Target: acyltransferase from Parahaliea maris

Target sequence: MYGMNTAKILIWSLARVLPGHPIKTFTGRVRCRIGQKLVKEASPESIFAERLDLRGFDVKLGKLSGLGYDCLVITAGSHIHIGDRVTMGPRCTLVCNTHHFSVQGSEWVDSPSSKPIVIGDECFIATGATILGGVSIGSRSIVAAGAVVTEDVPPNSFVAGVPATVKRTTTPDRHHSNYKNCEENASSG

Starting minibinder: MDDELREILNSIYNLFKDFIEEADSDEERDQILAAYAEHAKTDPDLARVYEKLKRIVEELKKQ

Every binding outcome here is a prediction drawn from a modeled interface; neither structures nor outcomes were measured.

## Round 1: positions 32 and 39

The binder bearing I32->W and H39->W was predicted to engage the target less tightly than the starting design, which stayed the reference (the best design so far). Binder I32 had rested against target F26, while H39 touched target L14 and hydrogen-bonded to the S13 backbone. The variant could not be placed reliably, perhaps because the tryptophans were too bulky.

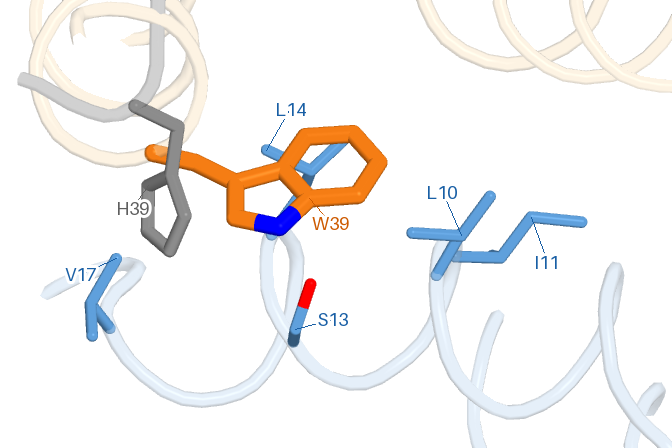
H39->W overlaid on the earlier pose near target L10, I11, S13, L14 and V17, with the old side chain gray, the new one orange and target residues blue. In every panel, a dashed line is a polar contact in that particular model; the description keeps to bonds found in a majority of the models.

## Round 2: positions 19 and 39

What F19->A and H39->Q produced was tighter predicted binding, and this became the reference. Binder F19 had reached target V30, R33 and I34; alanine kept only V30. Binder Q39 lost the backbone hydrogen bond but lay against target V17 as well as L14. A smaller residue at 19 may have let the helices settle better, though neither mutation was tested alone.

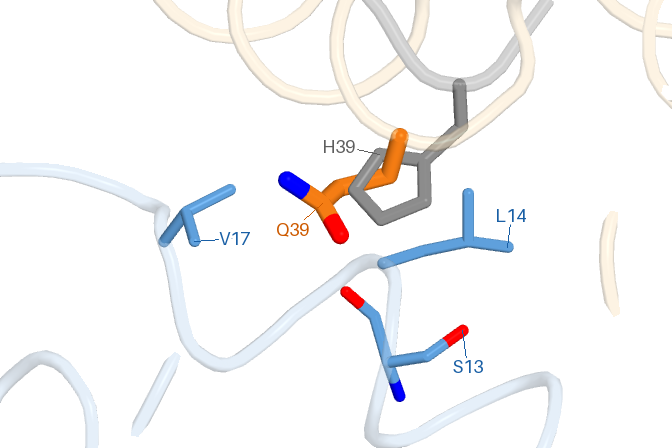
H39->Q beside target S13, L14 and V17.

## Round 3: positions 15 and 35

Swapping in L15->W and A35->G left a much weaker predicted binder. In the reference, L15 met target I11, and A35 met target V17 and L18. The pair added bulk to the first helix and took a methyl group from the second, but no dependable pose emerged to show which mattered.

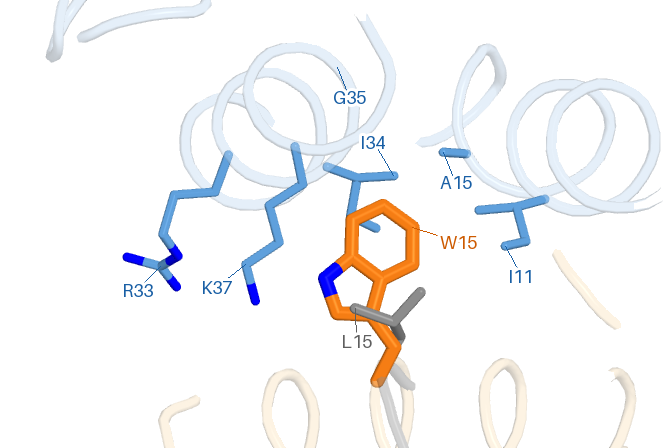
L15->W overlaid on the earlier pose near target I11, I34 and K37.

## Round 4: positions 4, 16, 23 and 46

With E4->P, F16->T, A23->E and L46->F, the binder was predicted to grip the target far worse. Binder E4 had hydrogen-bonded to the target's Y2 backbone, F16 and L46 had covered target L14, and A23 had touched target F26. The new arrangement was uncertain; polar side chains at 16 and 23 plausibly suited those hydrophobic partners poorly.

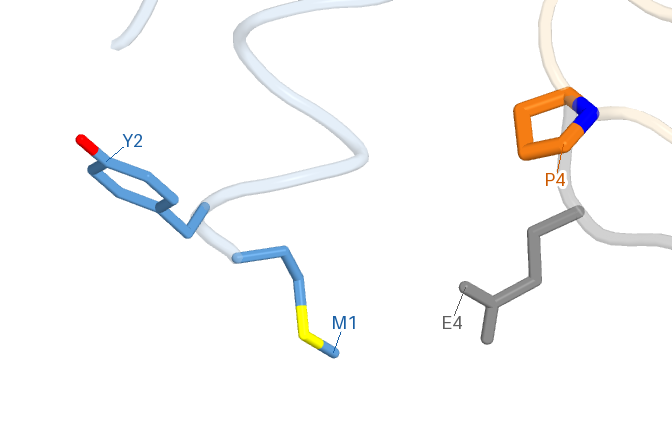
E4->P beside target M1 and Y2.

## Round 5: positions 35 and 36

With A35->V and Y36->R in place, predicted engagement was far worse than for the reference. Binder A35 and Y36 had covered a nonpolar patch of target L14, V17 and L18. No trustworthy pose remained. Arginine may have brought charge into that patch, and branched valine is less favorable in a helix than alanine.

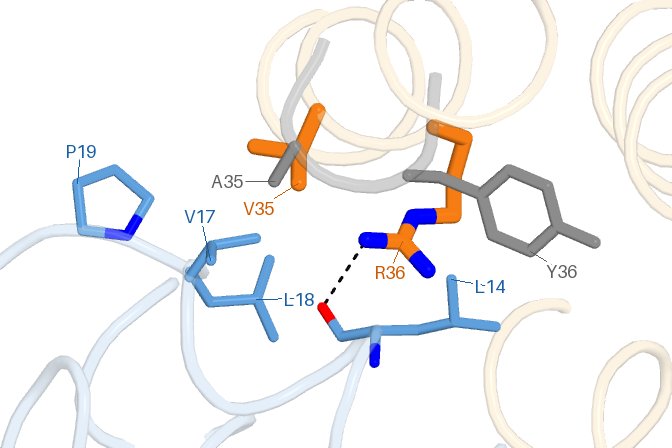
A35->V and Y36->R with target L14, V17, L18 and P19.

## Round 6: positions 5, 16, 19 and 31

The binder bearing L5->I, F16->N, A19->D and Q31->R was expected to bind far less tightly than the reference. The old residues had contacted target Y2, L14, V30 and P19, respectively, and the new contacts could not be established. Burying asparagine and aspartate against hydrocarbon side chains was a likely cost.

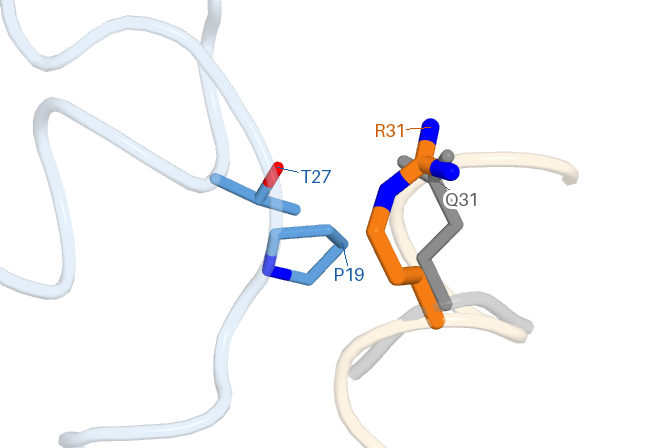
Q31->R overlaid on the earlier pose near target P19 and T27.

## Round 7: positions 12 and 32

What I12->V and I32->V produced was weaker predicted binding. Binder I12 had nestled among target L10, I11 and L14, while I32 touched target L18. Each mutation removed just one carbon, yet the pose became unreliable. Shortening the well-surrounded I12 may have loosened the fit, although it was never changed alone.

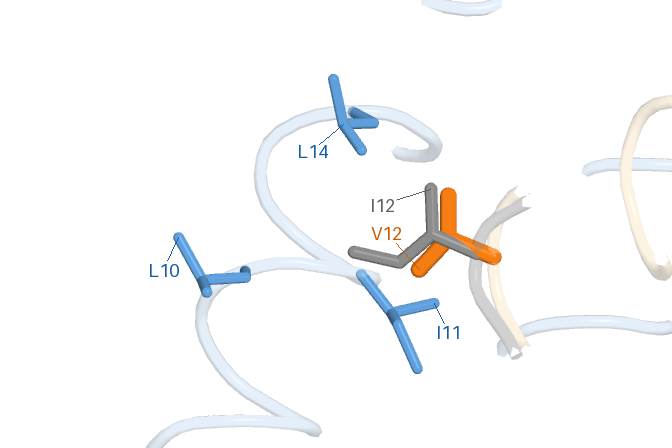
I12->V overlaid on the earlier pose among target L10, I11 and L14.

## Round 8: positions 4 and 28

Swapping in E4->M and E28->Y made the design a far weaker binder in the model. Binder E4 had touched target M1 and hydrogen-bonded to the Y2 backbone, and E28 had leaned on target F26. An aromatic neighbor might seem to suit F26, but without a credible pose the contacts left the loss unexplained.

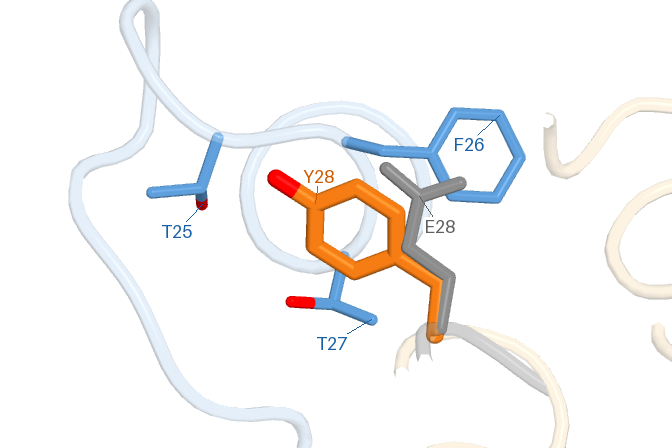
E28->Y beside target T25, F26 and T27.

## Round 9: positions 4 and 22

With E4->D and E22->D, the binder's predicted grip was worse. Binder D22 kept both the contact with target F26 and the salt bridge to R33. However, D4 only grazed target M1 and Y2, without the hydrogen bond, and binder Q31 lost target P19. Since both charges were preserved, shorter reach seemed the likelier cause.

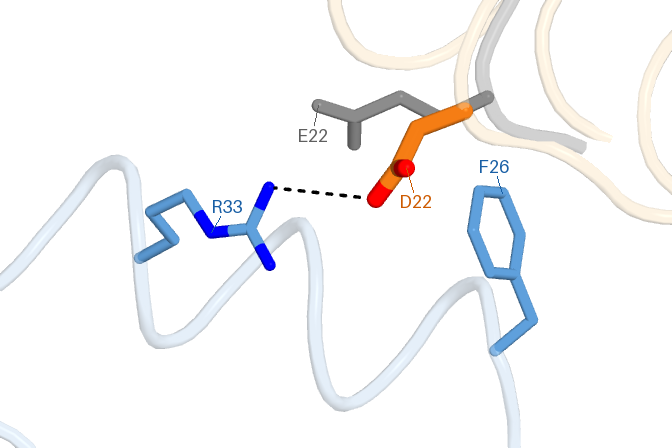
E22->D with target F26 and R33.

## Round 10: positions 11 and 32

With S11->Y and I32->M in place, the target was predicted to be engaged far worse than by the reference. Binder S11 had only brushed target I11, and I32 had sat against target L18. The longer replacements may have crowded the interface, though the model gave no firm placement to confirm it.

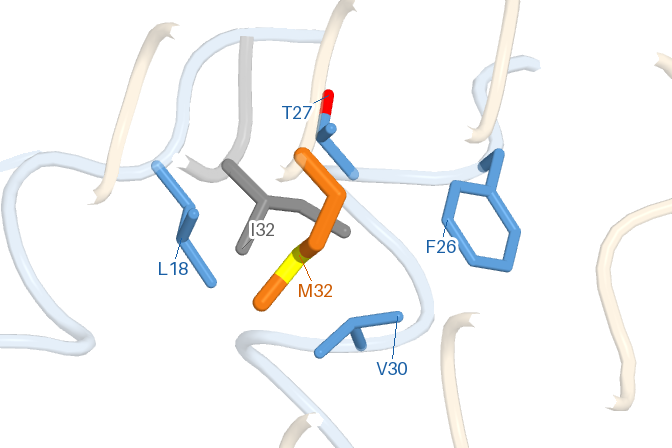
I32->M near target L18, F26, T27 and V30.

## Round 11: positions 8, 24 and 32

The binder bearing I8->T, D24->K and I32->V was predicted to engage the target far more tightly and became the reference. Binder T8 kept target A7 but released Y2, V32 only skimmed target L18, F26 and T27, and loop position 24 had no steady contact before or after. Binder Q39 gained a hydrogen bond to the target's S13 backbone, while L5 and Q31 lost target Y2 and P19.

These contacts did not readily explain so large a gain. I32->V had also been part of round 7's loss, so its companions evidently mattered.

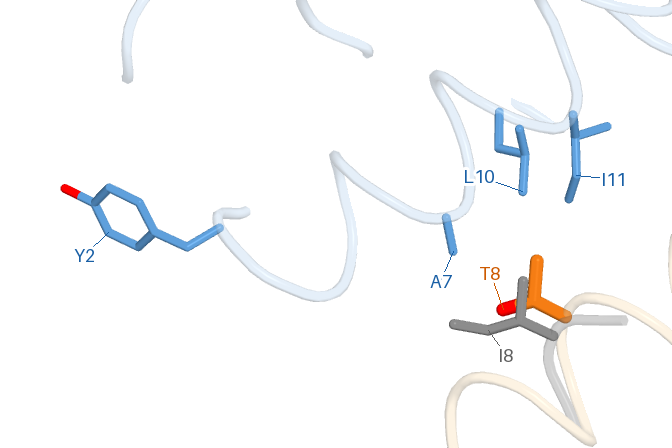
I8->T near target Y2, A7, L10 and I11.

## Round 12: positions 5, 11, 15 and 35

What L5->K, S11->T, L15->W and A35->G produced was tighter predicted binding, and all four entered the reference. Where binder L15 had made only glancing contacts, W15 spread across target I11, I34, K37 and L38, a good use for a broad ring. Binder T8 and T11 closed on target I11, and K5 reached target Y2. Meanwhile G35 largely let go of target V17 and L18, Q39 lost target S13 and V17, and L46 eased off target L14.

L15->W and A35->G had fared badly in round 3. The threonines at 8 and 11 may have helped accommodate the ring this time.

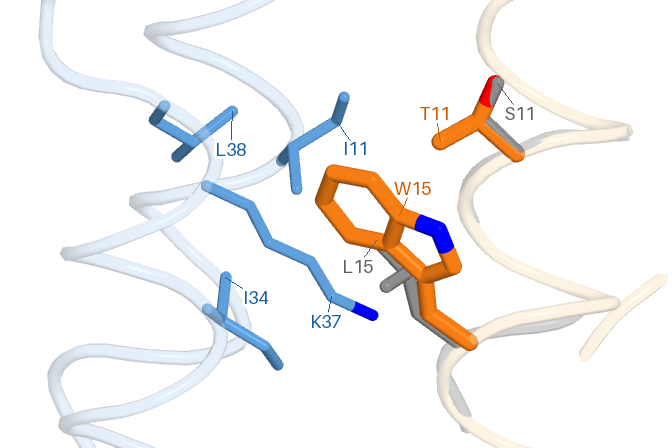
L15->W and S11->T with target I11, I34, K37 and L38.

## Round 13: positions 19, 23 and 28

Swapping in A19->Y, A23->E and E28->N left a far weaker predicted binder. Binder A19 had touched target V30, while A23 and E28 flanked target F26. The variant had no reliable pose. Renewed bulk at 19 or charge at 23 could have been responsible, consistent with rounds 2 and 4.

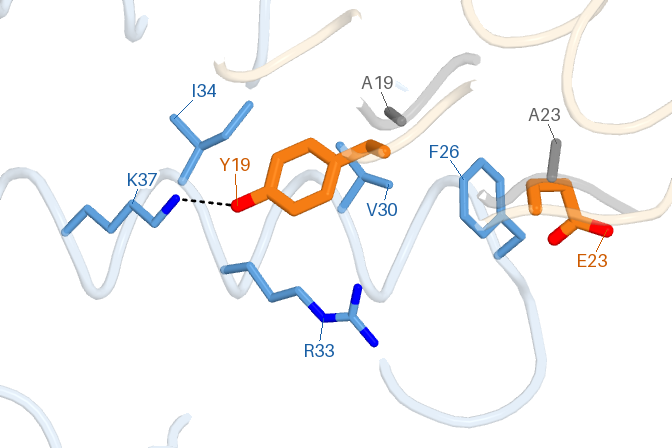
A19->Y and A23->E near target F26, V30, R33 and I34.

## Round 14: positions 4, 5, 16 and 28

With E4->S, K5->N, F16->V and E28->M, the modeled grip was far worse. Binder E4 and K5 had contacted target Y2, E28 had met target F26, and F16 had spanned target L14 and I34. New contacts were uncertain, but valine, although hydrophobic, was probably too short to replace that ring.

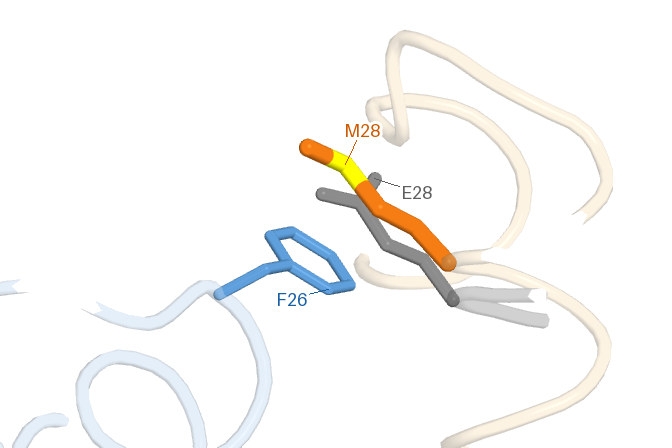
E28->M beside target F26.

## Round 15: positions 4 and 22

With E4->K and E22->I in place, predicted engagement fell far below the reference's. Binder K4 still touched target Y2, and I22 still touched target F26, but the salt bridge to target R33 was gone. That loss was the most visible explanation, though the charge reversal at 4 could have contributed.

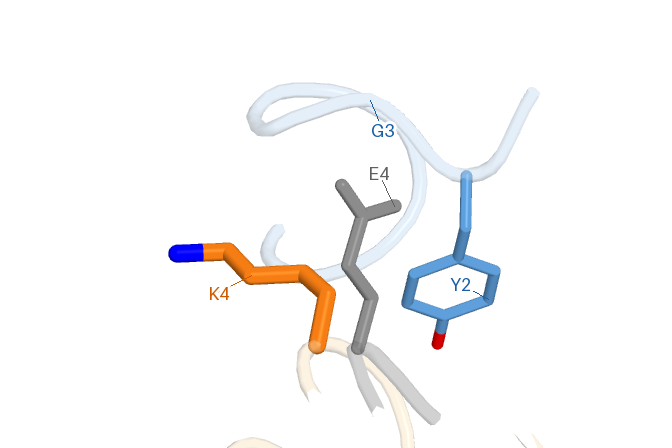
E4->K beside target Y2 and G3.

## Round 16: positions 5, 16, 36 and 46

The binder bearing K5->Y, F16->E, Y36->W and L46->Y was predicted to bind far less tightly than the reference. Binder K5 had touched target Y2, while F16, Y36 and, faintly, L46 had surrounded target L14. No convincing pose remained, plausibly because a carboxylate and two larger side chains fitted badly around that leucine.

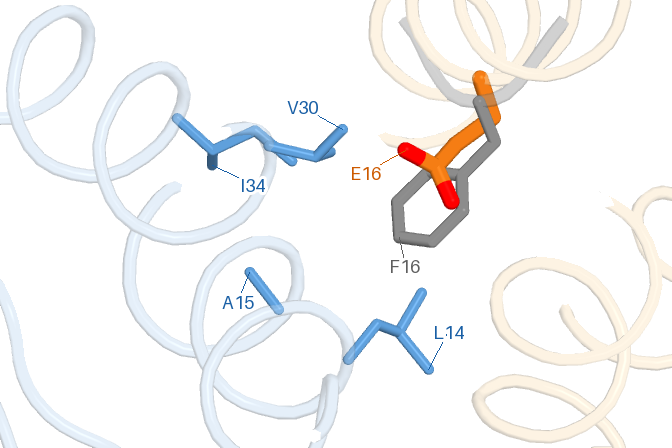
F16->E overlaid on the earlier pose near target L14, A15, V30 and I34.

## Round 17: positions 2 and 36

What D2->S and Y36->L produced was tighter predicted binding, and both were kept. Binder position 2 gave up a faint contact with target Y2, L36 preserved the contact with target L14, and Q39 gained a hydrogen bond to target S13. Compact, nonpolar leucine may have let nearby Q39 settle, though the mutations were not separated.

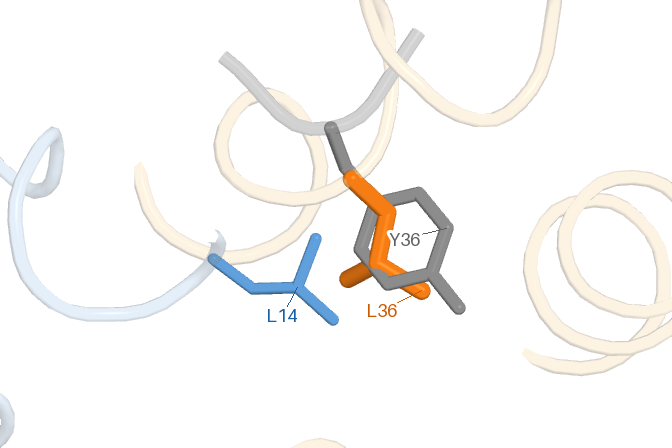
Y36->L beside target L14.

## The final design

The round 17 design was the best overall, with far better predicted binding than the start. It carried D2->S, L5->K, I8->T, S11->T, L15->W, F19->A, D24->K, I32->V, A35->G, Y36->L and H39->Q.

Final sequence: MSDEKRETLNTIYNWFKDAIEEAKSDEERDQVLAGLAEQAKTDPDLARVYEKLKRIVEELKKQ

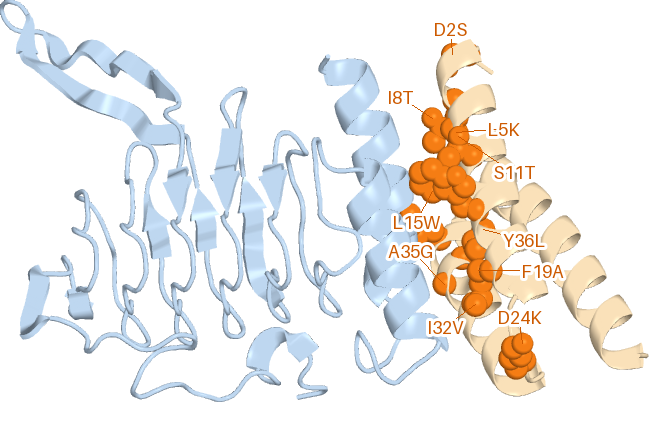
The final complex, with the target pale blue, the binder pale orange and side chains that differ from the start as orange spheres.

## What the predictions favored

The predictions favored a hydrophobic center: binder I12 against target L10, I11 and L14; F16 across target L14, L18 and I34; and L36 and L46 on target L14. A broad W15 covered target I11, I34, K37 and L38, but featured in a gain only in a background that included T8 and T11.

Around that center, they favored compact residues, with binder A19 on target V30 and A23 and V32 on target F26. Long polar side chains suited the rim: binder E22 paired with target R33, Q39 bonded to target S13, E28 rested on target F26, and Q31 met target P19 and T27.

Designs were predicted to bind worse when they replaced F16 with something small or polar, shortened I12, enlarged 19, put tryptophan or methionine at 32, added charge at 19, 23 or 36, or replaced E4, E22 or E28. Because mutations always came in groups, these preferences were inferred from combinations.